Scientist: The target is the FKBP-type domain of Arabidopsis thaliana peptidyl-prolyl cis-trans isomerase FKBP15-1: GDKIKVHYRGKLTDGTVFDSSFERGDPIEFELGTGQVIPGWDQGLLGACVGEKRKLKIPSKLGYGDNGSPPKIPGGATLIFDTELVAVN

The starting nanobody, numbered sequentially along its chain, is: QVQLVETGGGLVQPGGSLRLSCAASGFTFRSYAMGWARQVPGKGLEWVSYIGLLDMAQYQSSVKGRFTISRDNAKSTVYLQMNSLKPEDTAVYYCARARYADEDGETTAVFEYWGQGTQVTVSS

This is the structural model for those sequences.
């Protein structure tokens, strides 16, 4: 339920980077555990502390599913996120 | 209080295009997924598209490749660009604030807080 700010780099299992907040310098902000982000994030970031880095390997069912998110994320894709918890409010 | 105001509907011929806009206020827009649903005559309410905080979009199969959802966090606005319109796209289109849910181990979207709708009519 905490509001958190997170930097991330998302990639496919072949190493292709599909998104990154680090280059934008603008971490995303959301309330953890409330469905503002995909379930793999809500589950994978539980209990993180400020400054903590986590690598999340998210099966497609807890990400974008069989449909994916074209053009960058194909259907059925496993997602790898390198995350850094920047702030907890 | 959450407010969502749709604009951009109208009458268009088959094969034409429209761009819908949804102005949002009363919440931290950049922290929520946003989506579009439509009330098709005789069929009830169905989801059309949604877009998350990472700008990752999903589309109902019947509109995929023809419709594009986008968002502008600076203007607190979500858009639906509708191309190659068909008569079956005729509906009242609603903007909604969305969230992701885990339904039996699968990601789903739940639409909440709805706008008042804008009519799109595709007819010769």
């Amino acid at each position: 339920g905490d509001k958190i700010k997170v930097h991330y780099r998302g990639k496919l299992t072949d190493g292709t980077v599909f998104d990154s907040s680090f280059e934008r310098g603008d971490p995303i902000e959301f309330e953890l555990g409330t469905g503002q982000v995909i379930p793999g994030w809500d589950q994978g970031l539980l209990g993180a502390c400020v400054g903590e880095k986590r690598k999340l390997k998210i099966p497609s069912k807890l990400g974008y599913g069989d449909n994916g998110s074209p053009p960058k994320i194909p259907g059925g894709a496993t997602l790898i996120f390198d995350t850094e918890l920047v702030a907890v409010n | 209080q959450v407010q969502l105001v749709e604009t951009g509907g109208g009458l268009v011929q088959p094969g034409g295009s429209l761009r819908l806009s949804c102005a949002a206020s009363g919440f931290t827009f950049r922290s929520y997924a946003m989506g579009w649903a439509r009330q098709v005559p005789g069929k009830g309410l169905e989801w059309v598209s949604y877009i998350g905080l990472l700008d990752m979009a999903q589309y109902q199969s019947s509109v995929k490749g023809r419709f594009t959802i986008s968002r502008d966090n600076a203007k607190s606005t979500v858009y639906l660009q509708m191309n190659s319109l068909k008569p079956e796209d005729t509906a009242v289109y609603y903007c909604a604030r969305a969230r992701y849910a885990d339904e039996d181990g699968e990601t789903t979207a739940v639409f909440e807080y709805w706008g008042q709708g804008t009519q799109v009519t595709v007819s010769s």

Colleague: All structures and outcomes here are model predictions, not measurements.

Scientist: The first step is A to H at position 57, in the binder's CDR2. Alanine's backbone hydrogen-bonds to target S69. What happens?

Colleague: The variant ranks lower, with no reliable pose. Histidine may be too bulky so close to the target loop, and alanine stays.

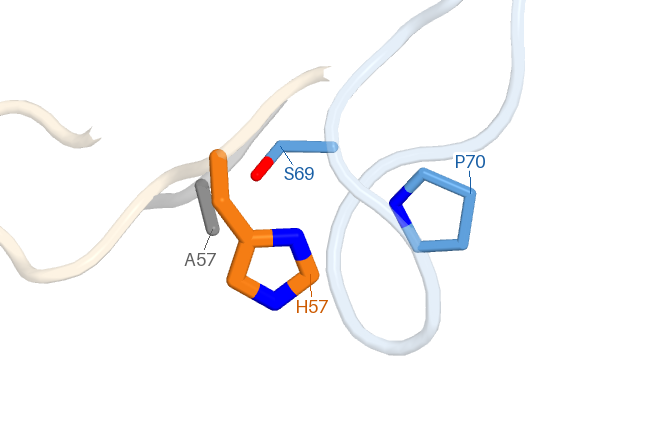
A to H at position 57 near target S69 and P70, with the old side chain gray, the new orange and target residues blue. Here and below, any dashes link polar atoms that lie close in one sampled model; the description keeps to bonds found in a majority of the models.

Scientist: What about R to S at position 99, in CDR3? Arginine rests against target G35.

Colleague: That is expected to hurt. The complex becomes uncertain, so I can only suggest that serine is too short to keep the contact.

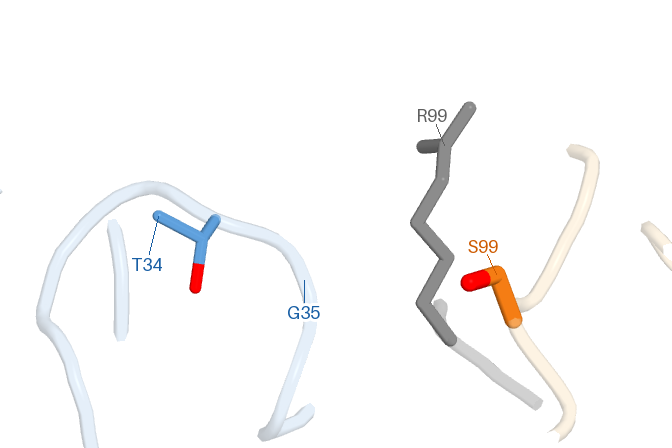
R to S at position 99, overlaid on the earlier pose, with target T34 and G35.

Scientist: Next come M to Q at position 56 and A to I at position 101. Methionine contacts target F18, D19, Y64, S69 and I73, while alanine grazes P39.

Colleague: Together they weaken the modelled interaction, leaving no dependable pose. Polar glutamine may suit methionine's largely hydrophobic surroundings poorly, but either replacement could be responsible.

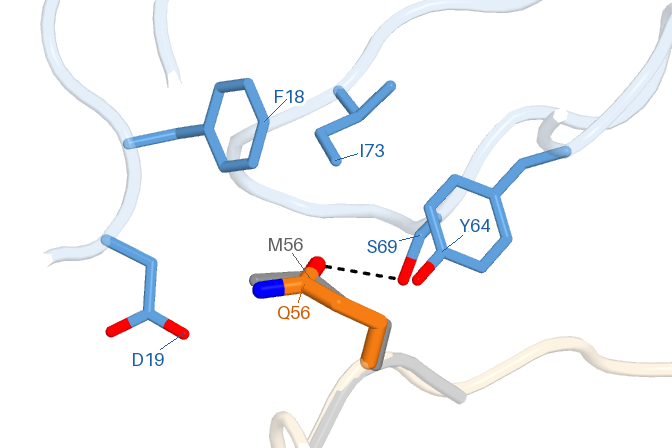
M to Q at position 56 among target F18, D19, Y64, S69 and I73.

Scientist: And Y to S at position 100 with D to Y at position 102? Y100 lies against target V37 and I38 and shares a backbone hydrogen bond with G35. D102 touches target P39 and hydrogen-bonds to Q43.

Colleague: This pair ranks lower, so the starting design stands. The binder cannot be placed confidently. Losing the ring at 100 might matter, though this step cannot separate the replacements.

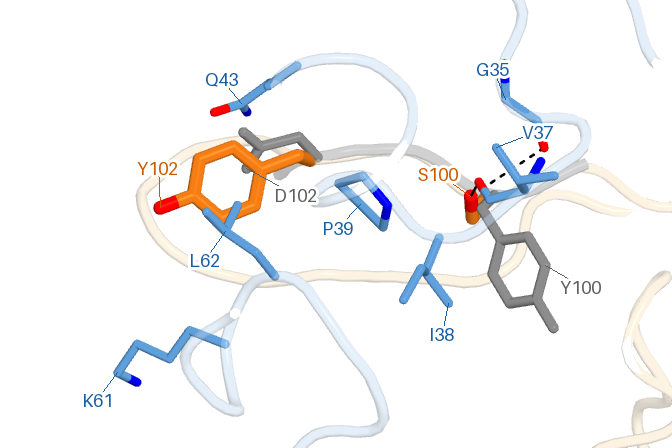
Y to S at position 100 and D to Y at position 102, with target V37, I38, P39 and Q43.

Scientist: How does G to D at position 52 fare? This CDR2 glycine has no consistent target contact.

Colleague: It is predicted to bind far more tightly and becomes the best design so far. Aspartate touches and hydrogen-bonds to target Y64. Binder R30 also gains a salt bridge with target E29, while binder L53 and M56 reach target V37 and K72, respectively. The carboxylate probably gives the tyrosine hydroxyl a partner, anchoring CDR2.

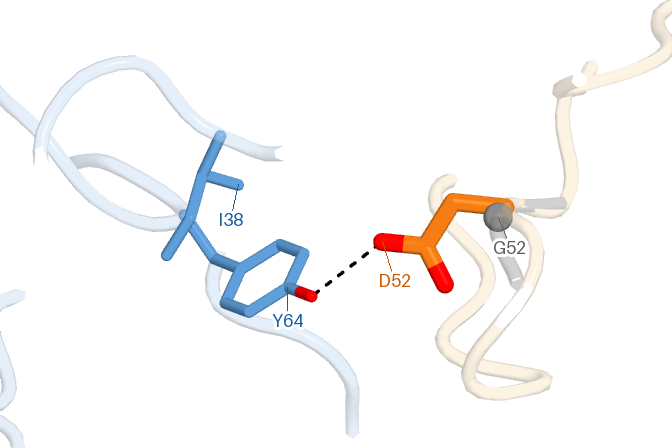
G to D at position 52 beside target I38 and Y64.

Scientist: On that design, consider Y to S at position 32 with Q to F at position 58. Y32 touches and hydrogen-bonds to target Q36; Q58 bonds to the backbone of target Y64 and G68.

Colleague: The modelled interaction gets weaker, so neither is kept. Serine only brushes Q36, and phenylalanine leans on Y64 without the hydrogen bonds. Binder D52, L53 and L54 also lose some packing. These losses plausibly explain the drop, but neither replacement can be singled out.

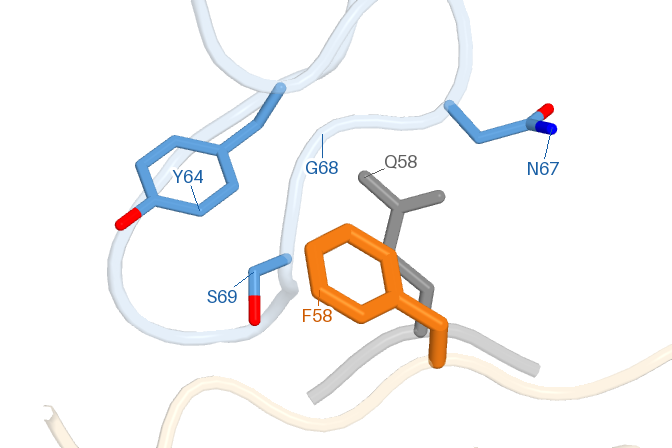
Q to F at position 58 with target Y64, N67, G68 and S69.

Scientist: What about D to I at position 102, where aspartate meets target P39 and Q43?

Colleague: That ranks higher and is carried forward. Isoleucine gives up the Q43 hydrogen bond but sits against target P39 and L62. This nonpolar patch seems to prefer a hydrophobic partner to a charge.

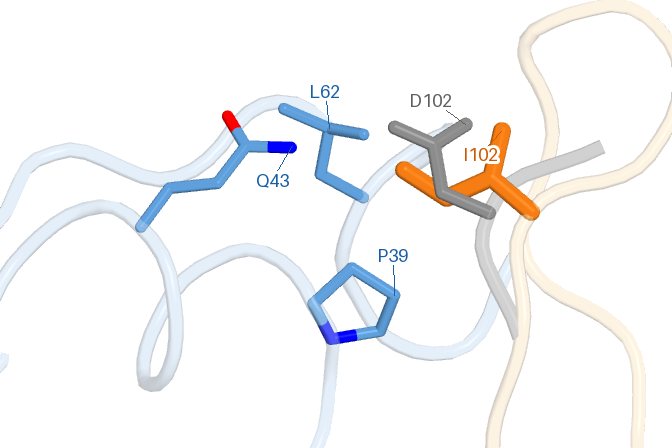
D to I at position 102 with target P39, Q43 and L62.

Scientist: The next step pairs Y to H at position 32 with A to V at position 33, in CDR1. Tyrosine bonds to target Q36; alanine has no lasting contact.

Colleague: They are expected to help, and both join the best design so far. Histidine preserves the hydrogen bond and packing with Q36, and valine lightly touches target G35 and Q36. Binder L53 trades target Q36 for F30. The loops may settle more snugly, though neither replacement earns the credit alone.

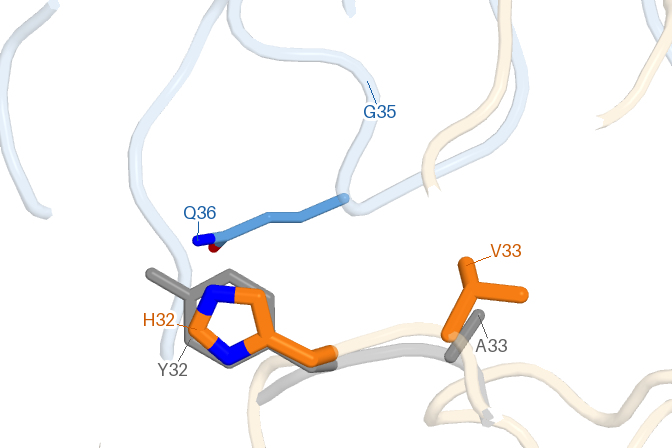
Y to H at position 32 and A to V at position 33, near target G35 and Q36.

Scientist: And Y to S at position 100 by itself? Tyrosine now covers target G35, V37, I38 and P39.

Colleague: Predicted binding is much weaker. Serine keeps the G35 contacts and hydrogen-bonds to the V37 backbone, but loses the packing on V37, I38 and P39. An extra hydrogen bond apparently cannot replace a broad ring on this hydrophobic stretch. Binder E106 also approaches the like charge of target D66.

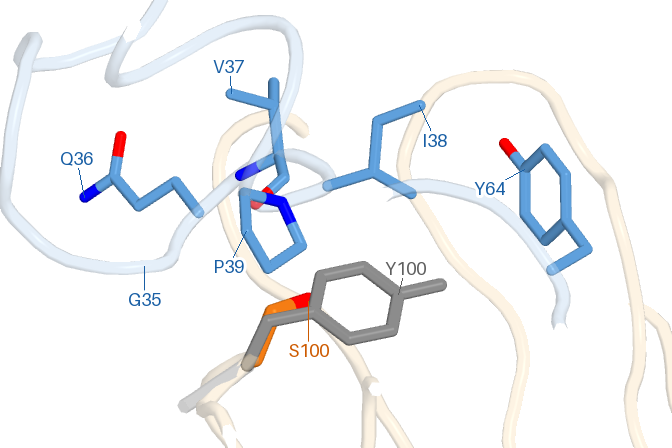
Y to S at position 100 with target G35, V37, I38 and P39.

Scientist: What follows from E to A at position 106? Glutamate lies against target K61.

Colleague: The ranking hardly moves, and glutamate stays. Alanine only skims K61, suggesting that this contact contributes little.

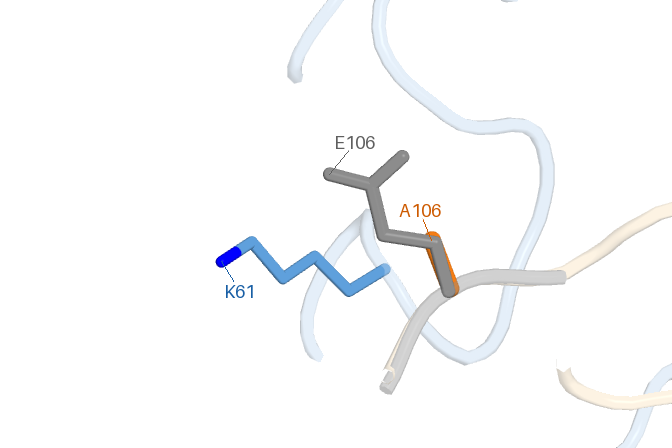
E to A at position 106 beside target K61.

Scientist: Next door is G to K at position 105. Glycine grazes target K61 and L62.

Colleague: The modelled interaction is about the same, so glycine remains. Lysine scarcely reaches K61, probably because this position is peripheral.

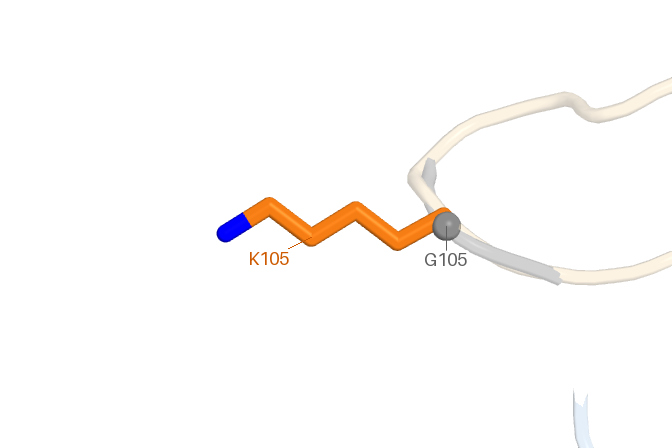
G to K at position 105, with no target residue near enough to draw.

Scientist: How about L to D at position 53? Leucine sits against target F30.

Colleague: That ranks far lower, and no trustworthy pose emerges. Burying a charge against a phenyl ring is likely costly, whereas neighbouring binder D52 has a hydrogen-bond partner.

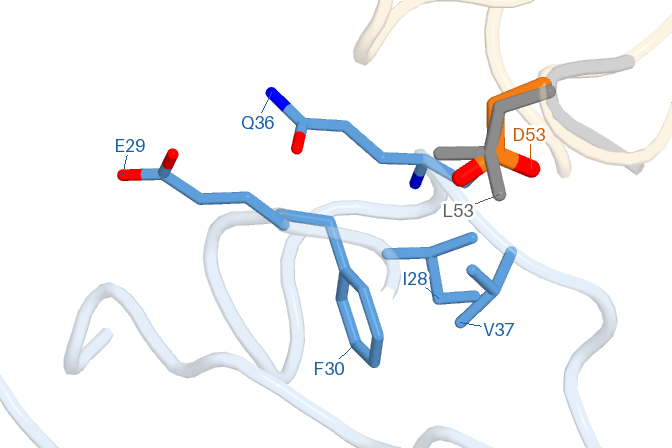
L to D at position 53, overlaid on the earlier pose, with target I28, F30 and V37.

Scientist: And S to N at position 31? Serine hydrogen-bonds to the backbone of target E29.

Colleague: It ranks about level and is not adopted. Asparagine contacts target F30 instead, and binder Q58 loses its bonds to the target backbone. The changes may offset each other, or simply matter little.

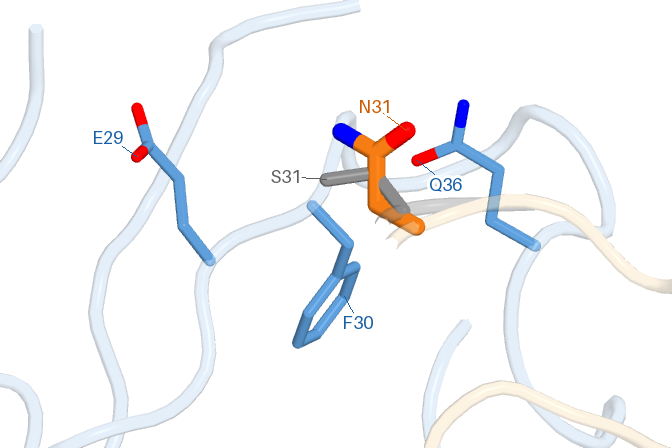
S to N at position 31 near target E29, F30 and Q36.

Scientist: What does I to Y at position 102 do? Isoleucine touches target P39 and L62.

Colleague: Predicted binding is essentially unchanged, so isoleucine stays. Tyrosine covers the same residues, although binder E106 loses target K61 and binder T107 its bond to target G63. Either side chain seems to offer enough nonpolar surface, which points to serine at 100 as the likelier problem in the earlier pair.

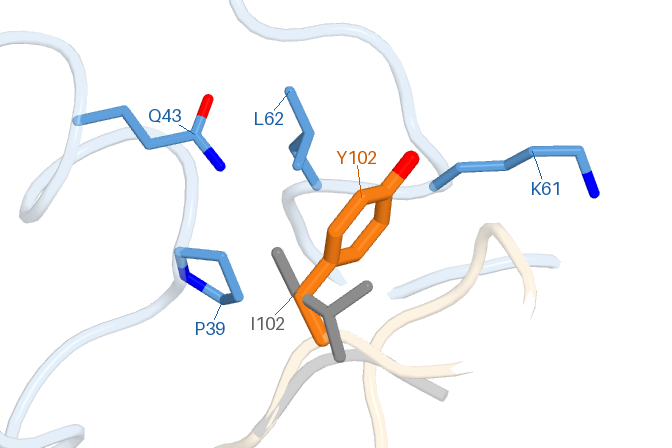
I to Y at position 102 with target P39, Q43, K61 and L62.

Scientist: Take Q to S at position 58, where glutamine bonds to the backbone of target Y64 and G68.

Colleague: It is expected neither to help nor to hurt, and glutamine is retained. Serine hardly reaches either residue. New contacts may compensate: binder L54 with target I28, binder Y59 with target P70, and binder K64 with the backbone of target N67.

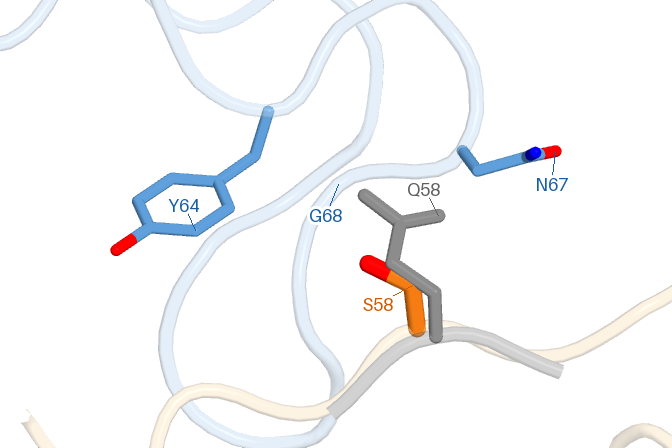
Q to S at position 58 near target Y64, N67 and G68.

Scientist: What about T to D at position 107? Threonine touches target P39 and hydrogen-bonds to the backbone of K61 and G63.

Colleague: The variant is predicted to bind more weakly. Aspartate holds no stable contact, binder I102 shifts from target P39 and L62 to T34, and binder E106 leaves target K61. Threonine probably pins this part of CDR3 in place.

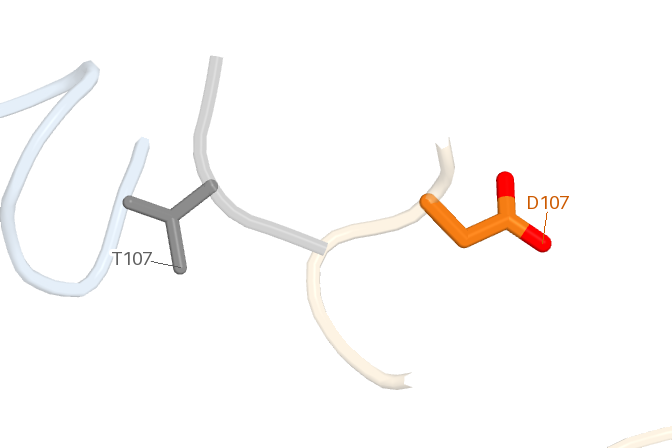
T to D at position 107, with the old binder overlaid on the new pose and no target residue near enough to draw.

Scientist: And Y to D at position 100, where the tyrosine spans target G35, V37, I38 and P39?

Colleague: The modelled interaction gets much weaker. Aspartate keeps G35 and V37 but loses I38 and P39. Binder Q58 loses its hydrogen bonds, and binder E106 nears negatively charged target D66. As with serine, the missing ring is the likely cause.

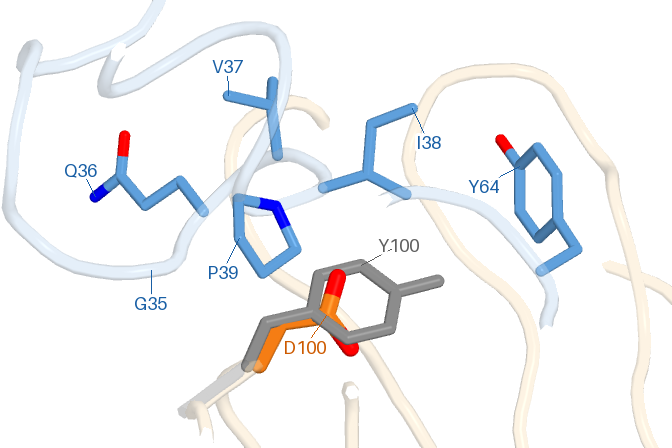
Y to D at position 100 with target G35, V37, I38 and P39.

Scientist: Which design is best overall?

Colleague: The one carrying H32, V33, D52 and I102, which ranks far above the start: QVQLVETGGGLVQPGGSLRLSCAASGFTFRSHVMGWARQVPGKGLEWVSYIDLLDMAQYQSSVKGRFTISRDNAKSTVYLQMNSLKPEDTAVYYCARARYAIEDGETTAVFEYWGQGTQVTVSS

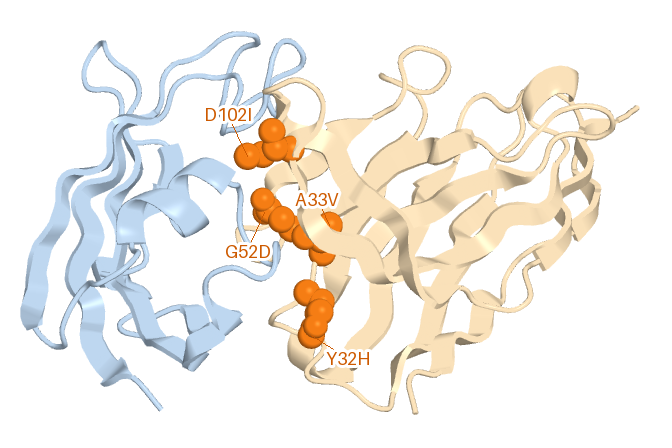
The final complex, with the target pale blue, the binder pale orange and side chains that differ from the start as orange spheres.

Scientist: So what does this target want from a binder?

Colleague: The predictions favor hydrophobic packing supported by well-placed hydrogen bonds. In CDR2, that means aspartate at 52 for target Y64, leucine at 53 for F30, a small residue at 57, and probably methionine at 56 for target F18, Y64 and I73. In CDR3, they favor arginine at 99, tyrosine at 100 over target V37 to P39, a sizeable hydrophobic side chain at 102, and threonine at 107 for the target backbone. In CDR1, histidine at 32, alongside valine at 33, maintains the bond to target Q36.

Binder positions 31, 58, 105 and 106 look more tolerant. The predictions argue against aspartate at 53, 100, 102 or 107, serine at 99 or 100, and histidine at 57.